Mutating a nanobody against the thioredoxin-like protein YdfQ

The target is YdfQ from Prolixibacter: MHFEELVETEALVLLYFTGPNCSVCHVLRPKVEALVQSEFPKVAFRAVSVDQEPELAASFSVFTVPTVIFFAEGKETFRKVRAFSLDELQGDMSRIYRFFED

The starting binder is a nanobody of 126 residues: QVQLVESGGGPVEAGGSLRLSCAASGRTGNILYMAWFRQAPGKEREFLSVLNLLLNETSIADSVKGRFTMSRDPAKITVYLQMNGLKPEDTAVYYCAAAGGSRRRPLRLDEDYLDWGQGTQVTVSS

Predicted starting complex, target first:
Amino acid sequence: MHFEELVETEALVLLYFTGPNCSVCHVLRPKVEALVQSEFPKVAFRAVSVDQEPELAASFSVFTVPTVIFFAEGKETFRKVRAFSLDELQGDMSRIYRFFED
Amino acid sequence: QVQLVESGGGPVEAGGSLRLSCAASGRTGNILYMAWFRQAPGKEREFLSVLNLLLNETSIADSVKGRFTMSRDPAKITVYLQMNGLKPEDTAVYYCAAAGGSRRRPLRLDEDYLDWGQGTQVTVSS
């Protein structure tokens, strides 16, 4: 999987970093996916398992899970680490997403 | 619709300076890029500079690097082109252009931009 290429080629990307022993990650992931599908349809969503992609996680400086990173135009615009609400995520994504709405 | 209005052009002696402004109005909420181009008589339109309004990143053409600087007003959708060390070959109509984020990267071709100003004339005397 070439997540670096995805970030460079797609206008908007949300990476969701997760792991097999993270129960919070497994509960939160479907809620984040649903939010993206309903409110941010232009955003490419991808989950990254840190145990299967440890070098990738390190290259994005991801040291704990869950972590989300939102990329616009190939650049990280924000990240949220461990404890965040869907409302906070939606608000932060909305401030940037408006530039890409028709 | 977006309206772009350039100002600040005019006659100037070689070696002089000018500051161009471009003010955007209308439906400006999804403007991501603002750019400067110029067109000298009988020549193709030439890319000069582009600013990404979200990331505050600029790119400038090699031909004017070190002499021209692009900036913005933090309070409104207005960009500037500071032109120093002007030469007779800088004589041209200078255009402001804007584009949204539906394109992947800031682009250097005039067809990459949807909204254009009317242009402002810069004339550099020798």
């Amino acid at each position: 999987m070439h997540f670096e290429e995805l970030v460079e080629t797609e206008a908007l990307v949300l990476l969701y970093f997760t792991g097999p022993n993270c129960s919070v990650c497994h509960v939160l992931r479907p809620k984040v996916e649903a939010l993206v599908q309903s409110e941010f349809p232009k955003v490419a969503f991808r989950a990254v398992s840190v145990d299967q992609e440890p070098e990738l996680a390190a290259s994005f400086s991801v040291f704990t899970v869950p972590t989300v990173i939102f990329f616009a135009e190939g650049k990280e615009t924000f990240r949220k680490v461990r404890a965040f609400s869907l409302d906070e995520l939606q608000g932060d994504m909305s401030r940037i997403y408006r530039f890409f709405e028709d | 619709q977006v309206q772009l209005v350039e100002s600040g052009g005019g006659p100037v002696e070689a070696g002089g300076s000018l500051r161009l402004s471009c003010a955007a109005s209308g439906r400006t909420g999804n403007i991501l890029y603002m750019a400067w181009f110029r067109q000298a008589p009988g020549k193709e339109r030439e890319f000069l500079s582009v600013l990404n309004l979200l990331l505050n990143e600029t790119s400038i053409a090699d031909s004017v690097k070190g002499r021209f600087t692009m900036s913005r007003d933090p309070a409104k959708i207005t960009v500037y082109l500071q032109m120093n060390g002007l030469k007779p070959e800088d004589t041209a109509v200078y255009y402001c252009a804007a584009a949204g984020g539906s394109r992947r990267r800031p682009l250097r071709l005039d067809e990459d931009y949807l909204d254009w100003g009317q242009g402002t004339q810069v004339t550099v005397s020798s």

The site on the target brings together Ile96, Arg98, Phe99 and Phe100 in a helix, Ala72, Lys75, Glu76 and Thr77 in strands, and Ala11, Glu73, Glu101 and Asp102 in loops. Numbering runs sequentially along each chain and follows no antibody scheme. All structures and outcomes here are computer predictions, not measurements. Each mutant is compared with the current lead, at first the starting nanobody, which the model cannot place reliably on the target.

1. What does G101L do, putting a hydrophobic side chain on a CDR3 glycine whose contacts are unknown? Predicted affinity falls. The binder still has no dependable placement, so contacts cannot explain why.

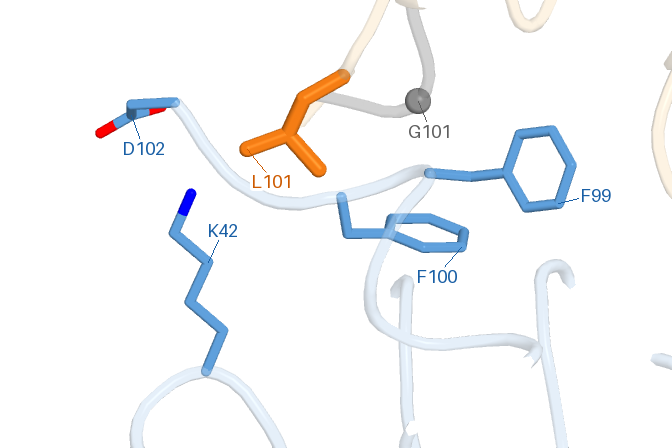
G101L with target Lys42, Phe99, Phe100 and Asp102, the old residue in gray, the new in orange and the target's in blue. Dashes in these pictures mark polar contacts in a single prediction; the description keeps to bonds found in a majority of the models.

2. What about L32W, which swaps a CDR1 leucine, also without known contacts, for a large aromatic residue? By the model, this mutant is less likely to bind. Its position on the target remains too uncertain to suggest a reason.

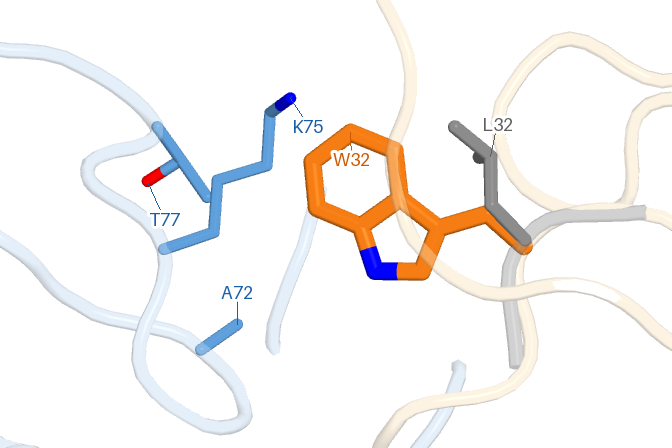
L32W with target Ala72, Lys75 and Thr77, the old binder overlaid on the new pose.

3. How does L55F fare, making an aromatic residue of a CDR2 leucine with no established partners? Predicted affinity rises, and this becomes the current lead. The binder now takes a defined position, with its Phe55 against target Ala72, Lys75 and Thr77. The flat ring probably covers their methyl and methylene groups better than leucine can.

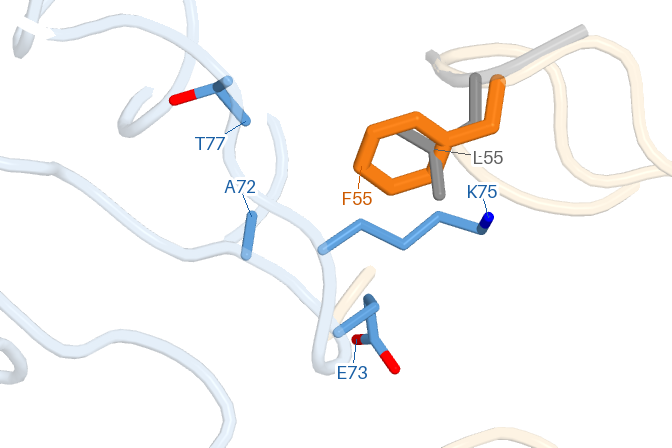
L55F with target Ala72, Glu73, Lys75 and Thr77.

4. In CDR1, Leu32 now rests against target Phe99 and Phe100, and Tyr33 hydrogen-bonds to target Glu73. What follows from L32R+Y33R? The mutant is predicted to bind far more weakly, and it loses its defined position. Arginine may be a poor replacement for leucine on this hydrophobic patch, but either mutation could be responsible.

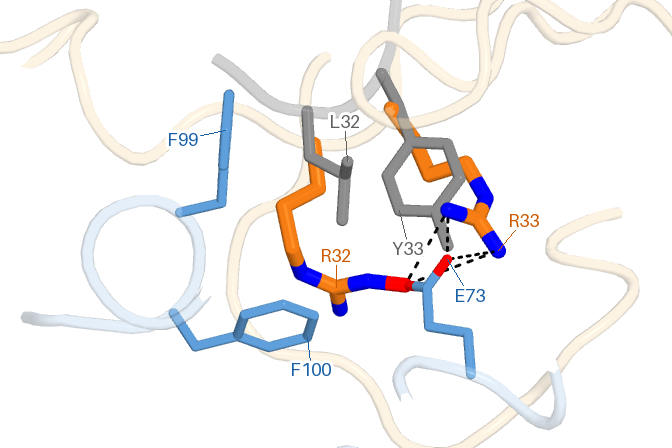
L32R+Y33R with target Glu73, Phe99 and Phe100.

5. What if L32A alone shortens the leucine that meets those target phenylalanines? Predicted affinity is lower. Binder Ala32 reaches target Phe99 but no longer Phe100. Binder Tyr33 and Leu54 settle against target Glu73 and Phe100 respectively, apparently without making up for the lost hydrophobic surface.

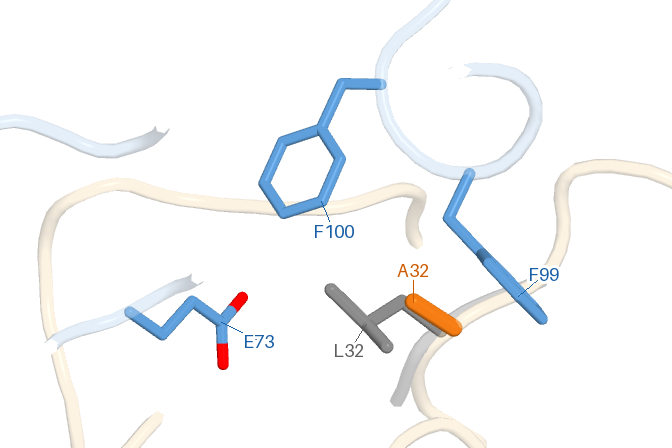
L32A with target Glu73, Phe99 and Phe100.

6. Gly29 in CDR1 only grazes target Arg98 and Phe99. What does G29R do? It is predicted to be beneficial and joins L55F in the current lead. Binder Arg29 hydrogen-bonds through its backbone to target Arg98 and forms a salt bridge with target Glu101. Its long, positive side chain likely reaches a charge that glycine leaves unpaired.

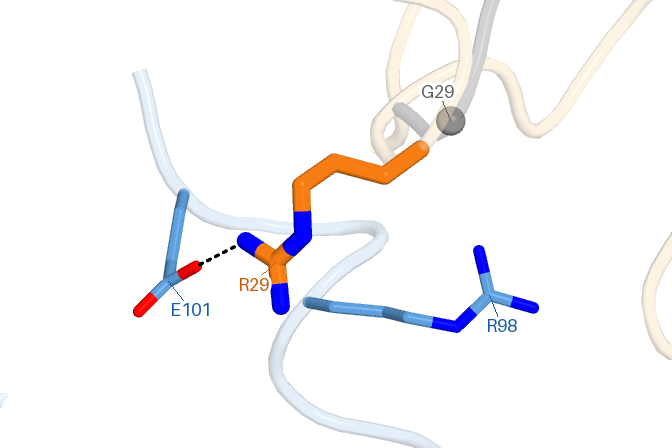
G29R with target Arg98 and Glu101.

7. In CDR3, Gly101 shares a backbone-to-backbone hydrogen bond with target Phe99, while Arg104 brushes target Glu73. How does G101M+R104H compare? Predicted affinity falls sharply, and the model can no longer place the binder with confidence. The close backbone approach may need glycine's small size, though the histidine could also contribute.

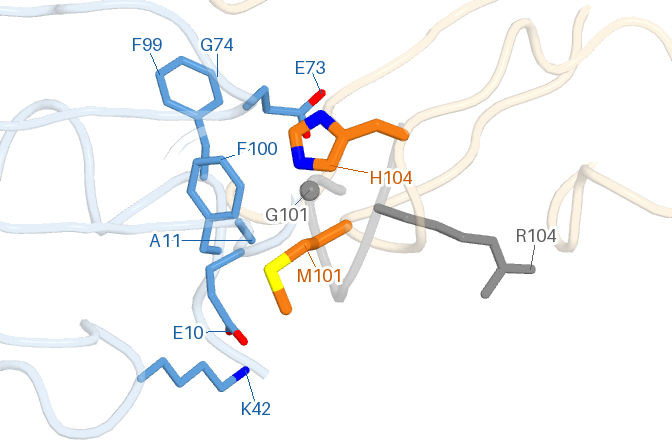
G101M+R104H with target residues including Glu73, Phe99 and Phe100.

8. What of L32T+G101H, which replaces both the leucine against target Phe99 and Phe100 and the glycine bonded to the Phe99 backbone? The model finds this mutant much less likely to bind and offers no trustworthy arrangement. Threonine may supply too little hydrophobic surface, or histidine may crowd the backbone; their effects cannot be separated.

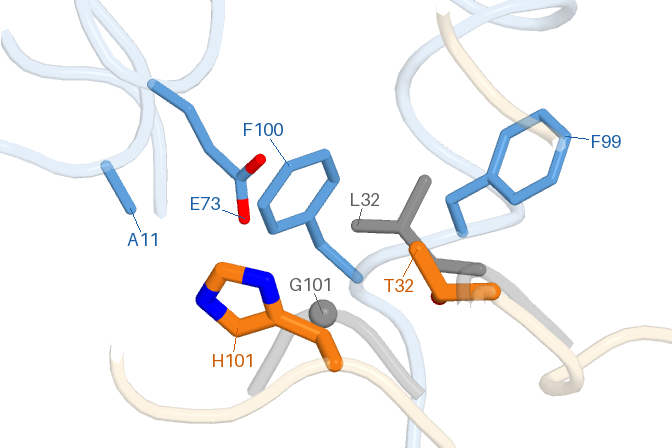
L32T+G101H with target Ala11, Glu73, Phe99 and Phe100.

9. Binder Ile31 lightly touches target Phe99, and binder Phe55 covers target Ala72, Lys75 and Thr77. What happens with I31R+F55L? Predicted affinity is much lower. Binder Arg31 keeps the faint contact, while Leu55 meets target Glu73 and Lys75 but misses Ala72 and Thr77. Binder Arg29 also ends up near the like charge of target Arg98. Losing the ring plausibly matters, given the third mutant, but I31R may share the cost.

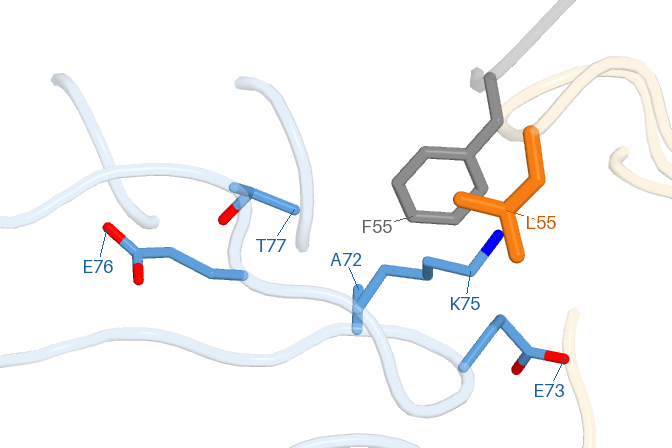
F55L with target Ala72, Glu73, Lys75, Glu76 and Thr77.

10. How does L32I fare, exchanging the leucine on target Phe99 and Phe100 for its isomer? It is predicted to be strongly deleterious. Binder Ile32 touches both rings as well as target Glu73, and binder Asn30 and Ser102 gain hydrogen bonds. However, the backbone bonds from binder Arg29 to target Arg98 and from binder Gly101 to target Phe99 disappear, and binder Phe55 leaves target Ala72. Isoleucine branches at the beta carbon, next to the backbone, which may shift the loop and disturb the wider fit.

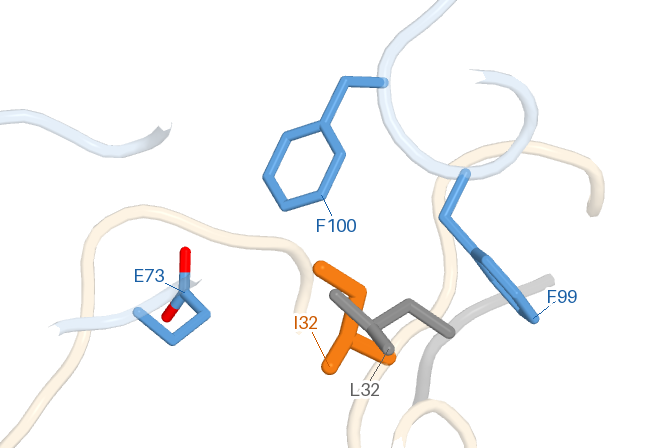
L32I with target Glu73, Phe99 and Phe100.

11. Asn30 in CDR1 hydrogen-bonds to the backbone of target Glu101. What does N30D do, keeping the shape but adding a negative charge? Predicted affinity falls steeply. Binder Asp30 merely skims target Arg98 and Phe99, and binder Arg29 loses its salt bridge, although binder Glu57 gains contact with target Lys75. Aspartate lacks the amide's hydrogen-bond donor and is probably unwelcome near the target's acidic end.

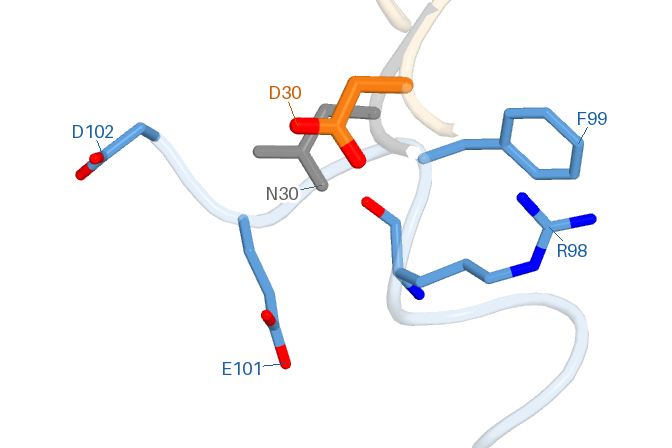
N30D with target Arg98, Phe99, Glu101 and Asp102.

12. What if G100Y puts a ring on the CDR3 glycine that just reaches target Phe99? The mutant is predicted to bind more weakly. Binder Tyr100 finds no lasting partner on the target, so it seems to add bulk without adding interface.

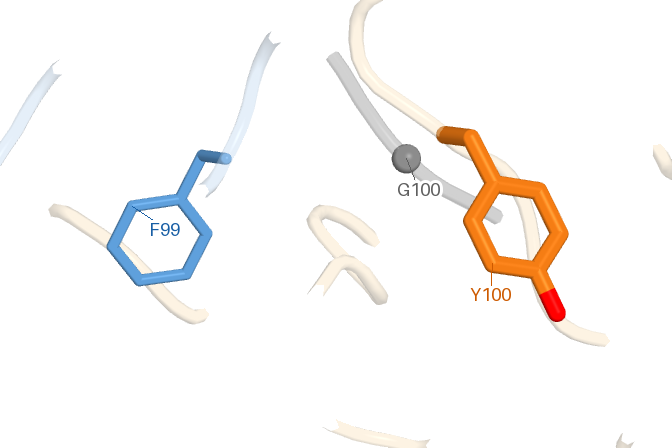
G100Y with target Phe99.

13. Leu54 in CDR2 lies against target Ile96 and Phe99, whereas Arg105 in CDR3 has no persistent contact. What comes of L54Y+R105H? Predicted affinity is lower. Binder Tyr54 keeps the same partners, His105 grazes target Glu73, and binder Tyr33 and Ser102 gain contacts with that glutamate. Yet binder Phe55 slips off target Ala72, and binder Arg29 nears the positive target Arg98. The larger tyrosine may displace its neighbors, though neither mutation is tested alone.

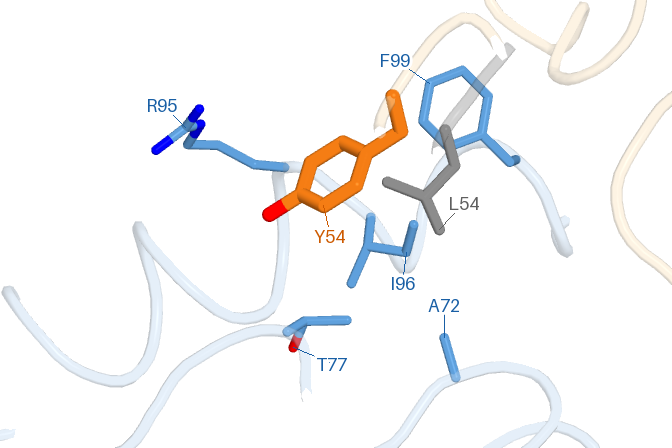
L54Y with target Ala72, Thr77, Arg95, Ile96 and Phe99.

14. Binder Arg29 bonds to target Arg98 and Glu101, and binder Ile31 brushes target Phe99. How does R29N+I31N compare? The pair is predicted to be deleterious. Binder Asn29 makes only glancing contacts, while Asn31 touches as lightly as isoleucine does. The lost salt bridge and backbone bond are the likeliest explanation, without ruling out I31N.

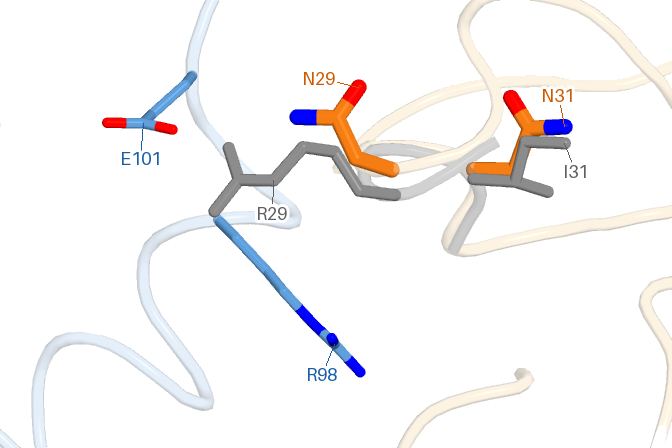
R29N+I31N with target Arg98 and Glu101.

15. What does Y33T do, replacing the tyrosine that hydrogen-bonds to target Glu73 with a smaller hydroxyl-bearing residue? Binding becomes less likely, by the model. Binder Thr33 has no stable contact with the target, presumably because its hydroxyl cannot reach as far.

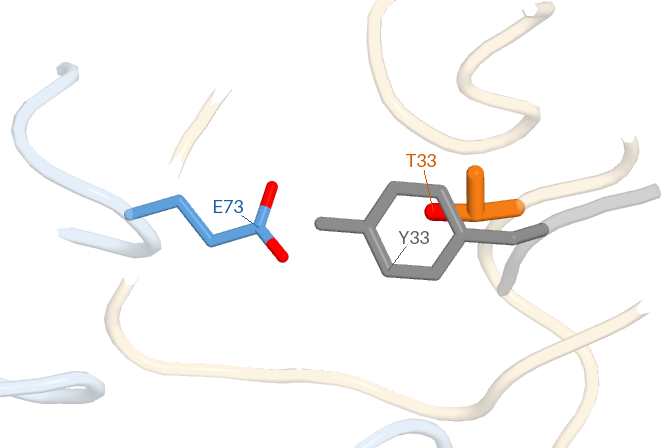
Y33T with target Glu73.

16. Binder Ile31 sits at the edge of target Phe99, and binder Leu32 leans on both Phe99 and Phe100. What happens when I31M+L32V keeps both positions hydrophobic? Predicted affinity is far lower, and the binder's placement becomes uncertain. Valine is beta-branched like isoleucine and threonine, which suggests a shared problem at position 32, although methionine may play a part.

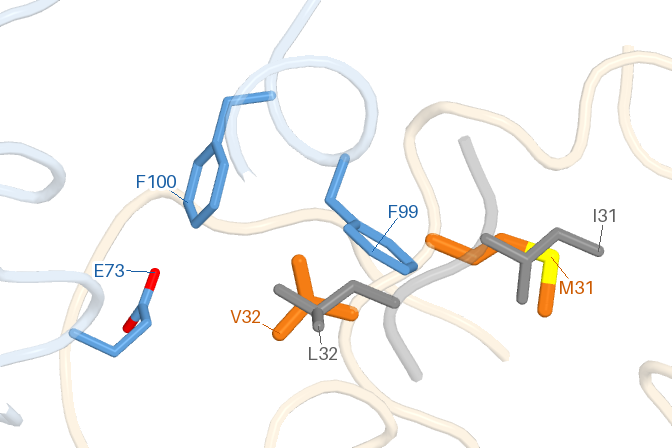
I31M+L32V with target Glu73, Phe99 and Phe100.

17. In CDR3, Gly100 and Ser102 make only faint contact with target Phe99 and Phe100 respectively. What results from exchanging them in G100S+S102G? The mutant is predicted to bind more tightly, and both mutations enter the current lead. Binder Ser100 still just grazes target Phe99, but the backbone of binder Gly102 hydrogen-bonds to target Glu73. Moving the flexible glycine may let the loop turn toward that carboxylate, though the gain belongs to the pair.

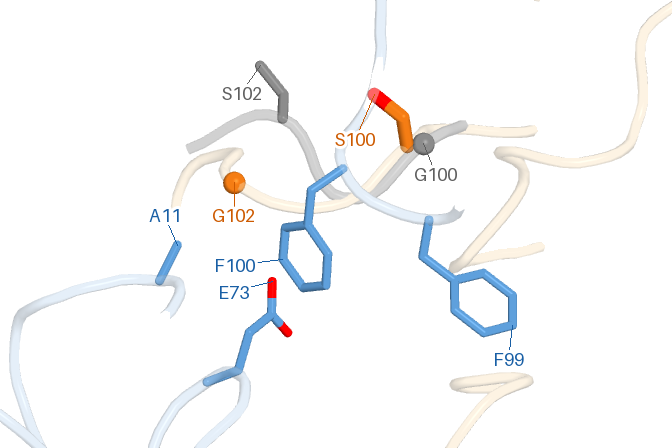
G100S+S102G with target Ala11, Glu73, Phe99 and Phe100.

18. Binder Tyr33 now both hydrogen-bonds to target Glu73 and lies against it, while Asn56 in CDR2 has no regular partner. How does Y33K+N56D fare? Predicted affinity falls. Binder Lys33 forms a salt bridge with target Glu73, and binder Asp56 remains unengaged. The charge pair may not repay the loss of the ring and its hydroxyl, or the aspartate may carry its own cost.

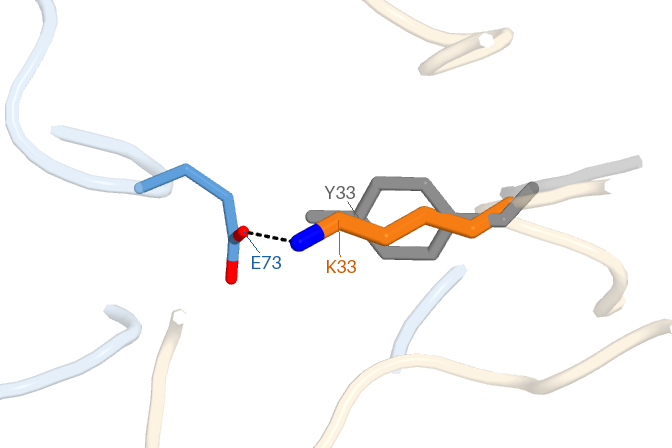
Y33K with target Glu73.

The best design overall carries G29R+L55F+G100S+S102G: QVQLVESGGGPVEAGGSLRLSCAASGRTRNILYMAWFRQAPGKEREFLSVLNLLFNETSIADSVKGRFTMSRDPAKITVYLQMNGLKPEDTAVYYCAAASGGRRRPLRLDEDYLDWGQGTQVTVSS

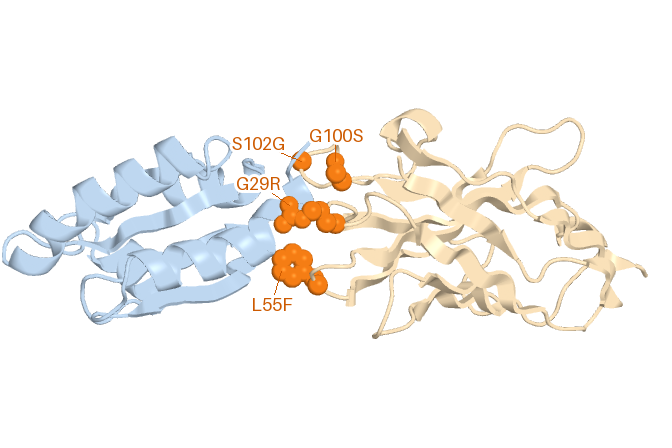
The whole final complex, with the target in pale blue, the binder in pale orange and the side chains that differ from the start as orange spheres.

This design's predicted affinity is far higher than the starting nanobody's, although the model is only moderately confident of its interface.

The predictions favor a hydrophobic center on the target's helix, with binder Leu32 on target Phe99 and Phe100 and binder Leu54 on target Ile96 and Phe99. Beside it, they favor an aromatic ring at binder position 55, lying across target Ala72, Lys75 and Thr77.

Polar contacts surround that center. Target Glu101 is best served by a long, positive side chain at binder position 29 and a neutral amide at 30. Target Glu73 takes the ring and hydroxyl of binder Tyr33 and the backbone of binder Gly102, while binder Gly101 pairs its backbone with that of target Phe99. Binder Arg105 also engages target Glu73, and binder Glu57 forms a salt bridge with target Lys75, but no mutant isolates their worth.

The predictions argue against replacing binder Leu32, especially with a beta-branched residue, and against bulky side chains at binder positions 100 and 101, an acid at 30 or a short side chain at 33. They favor keeping the existing fit intact, since several mutants that gain new contacts while giving up established ones have lower predicted affinity.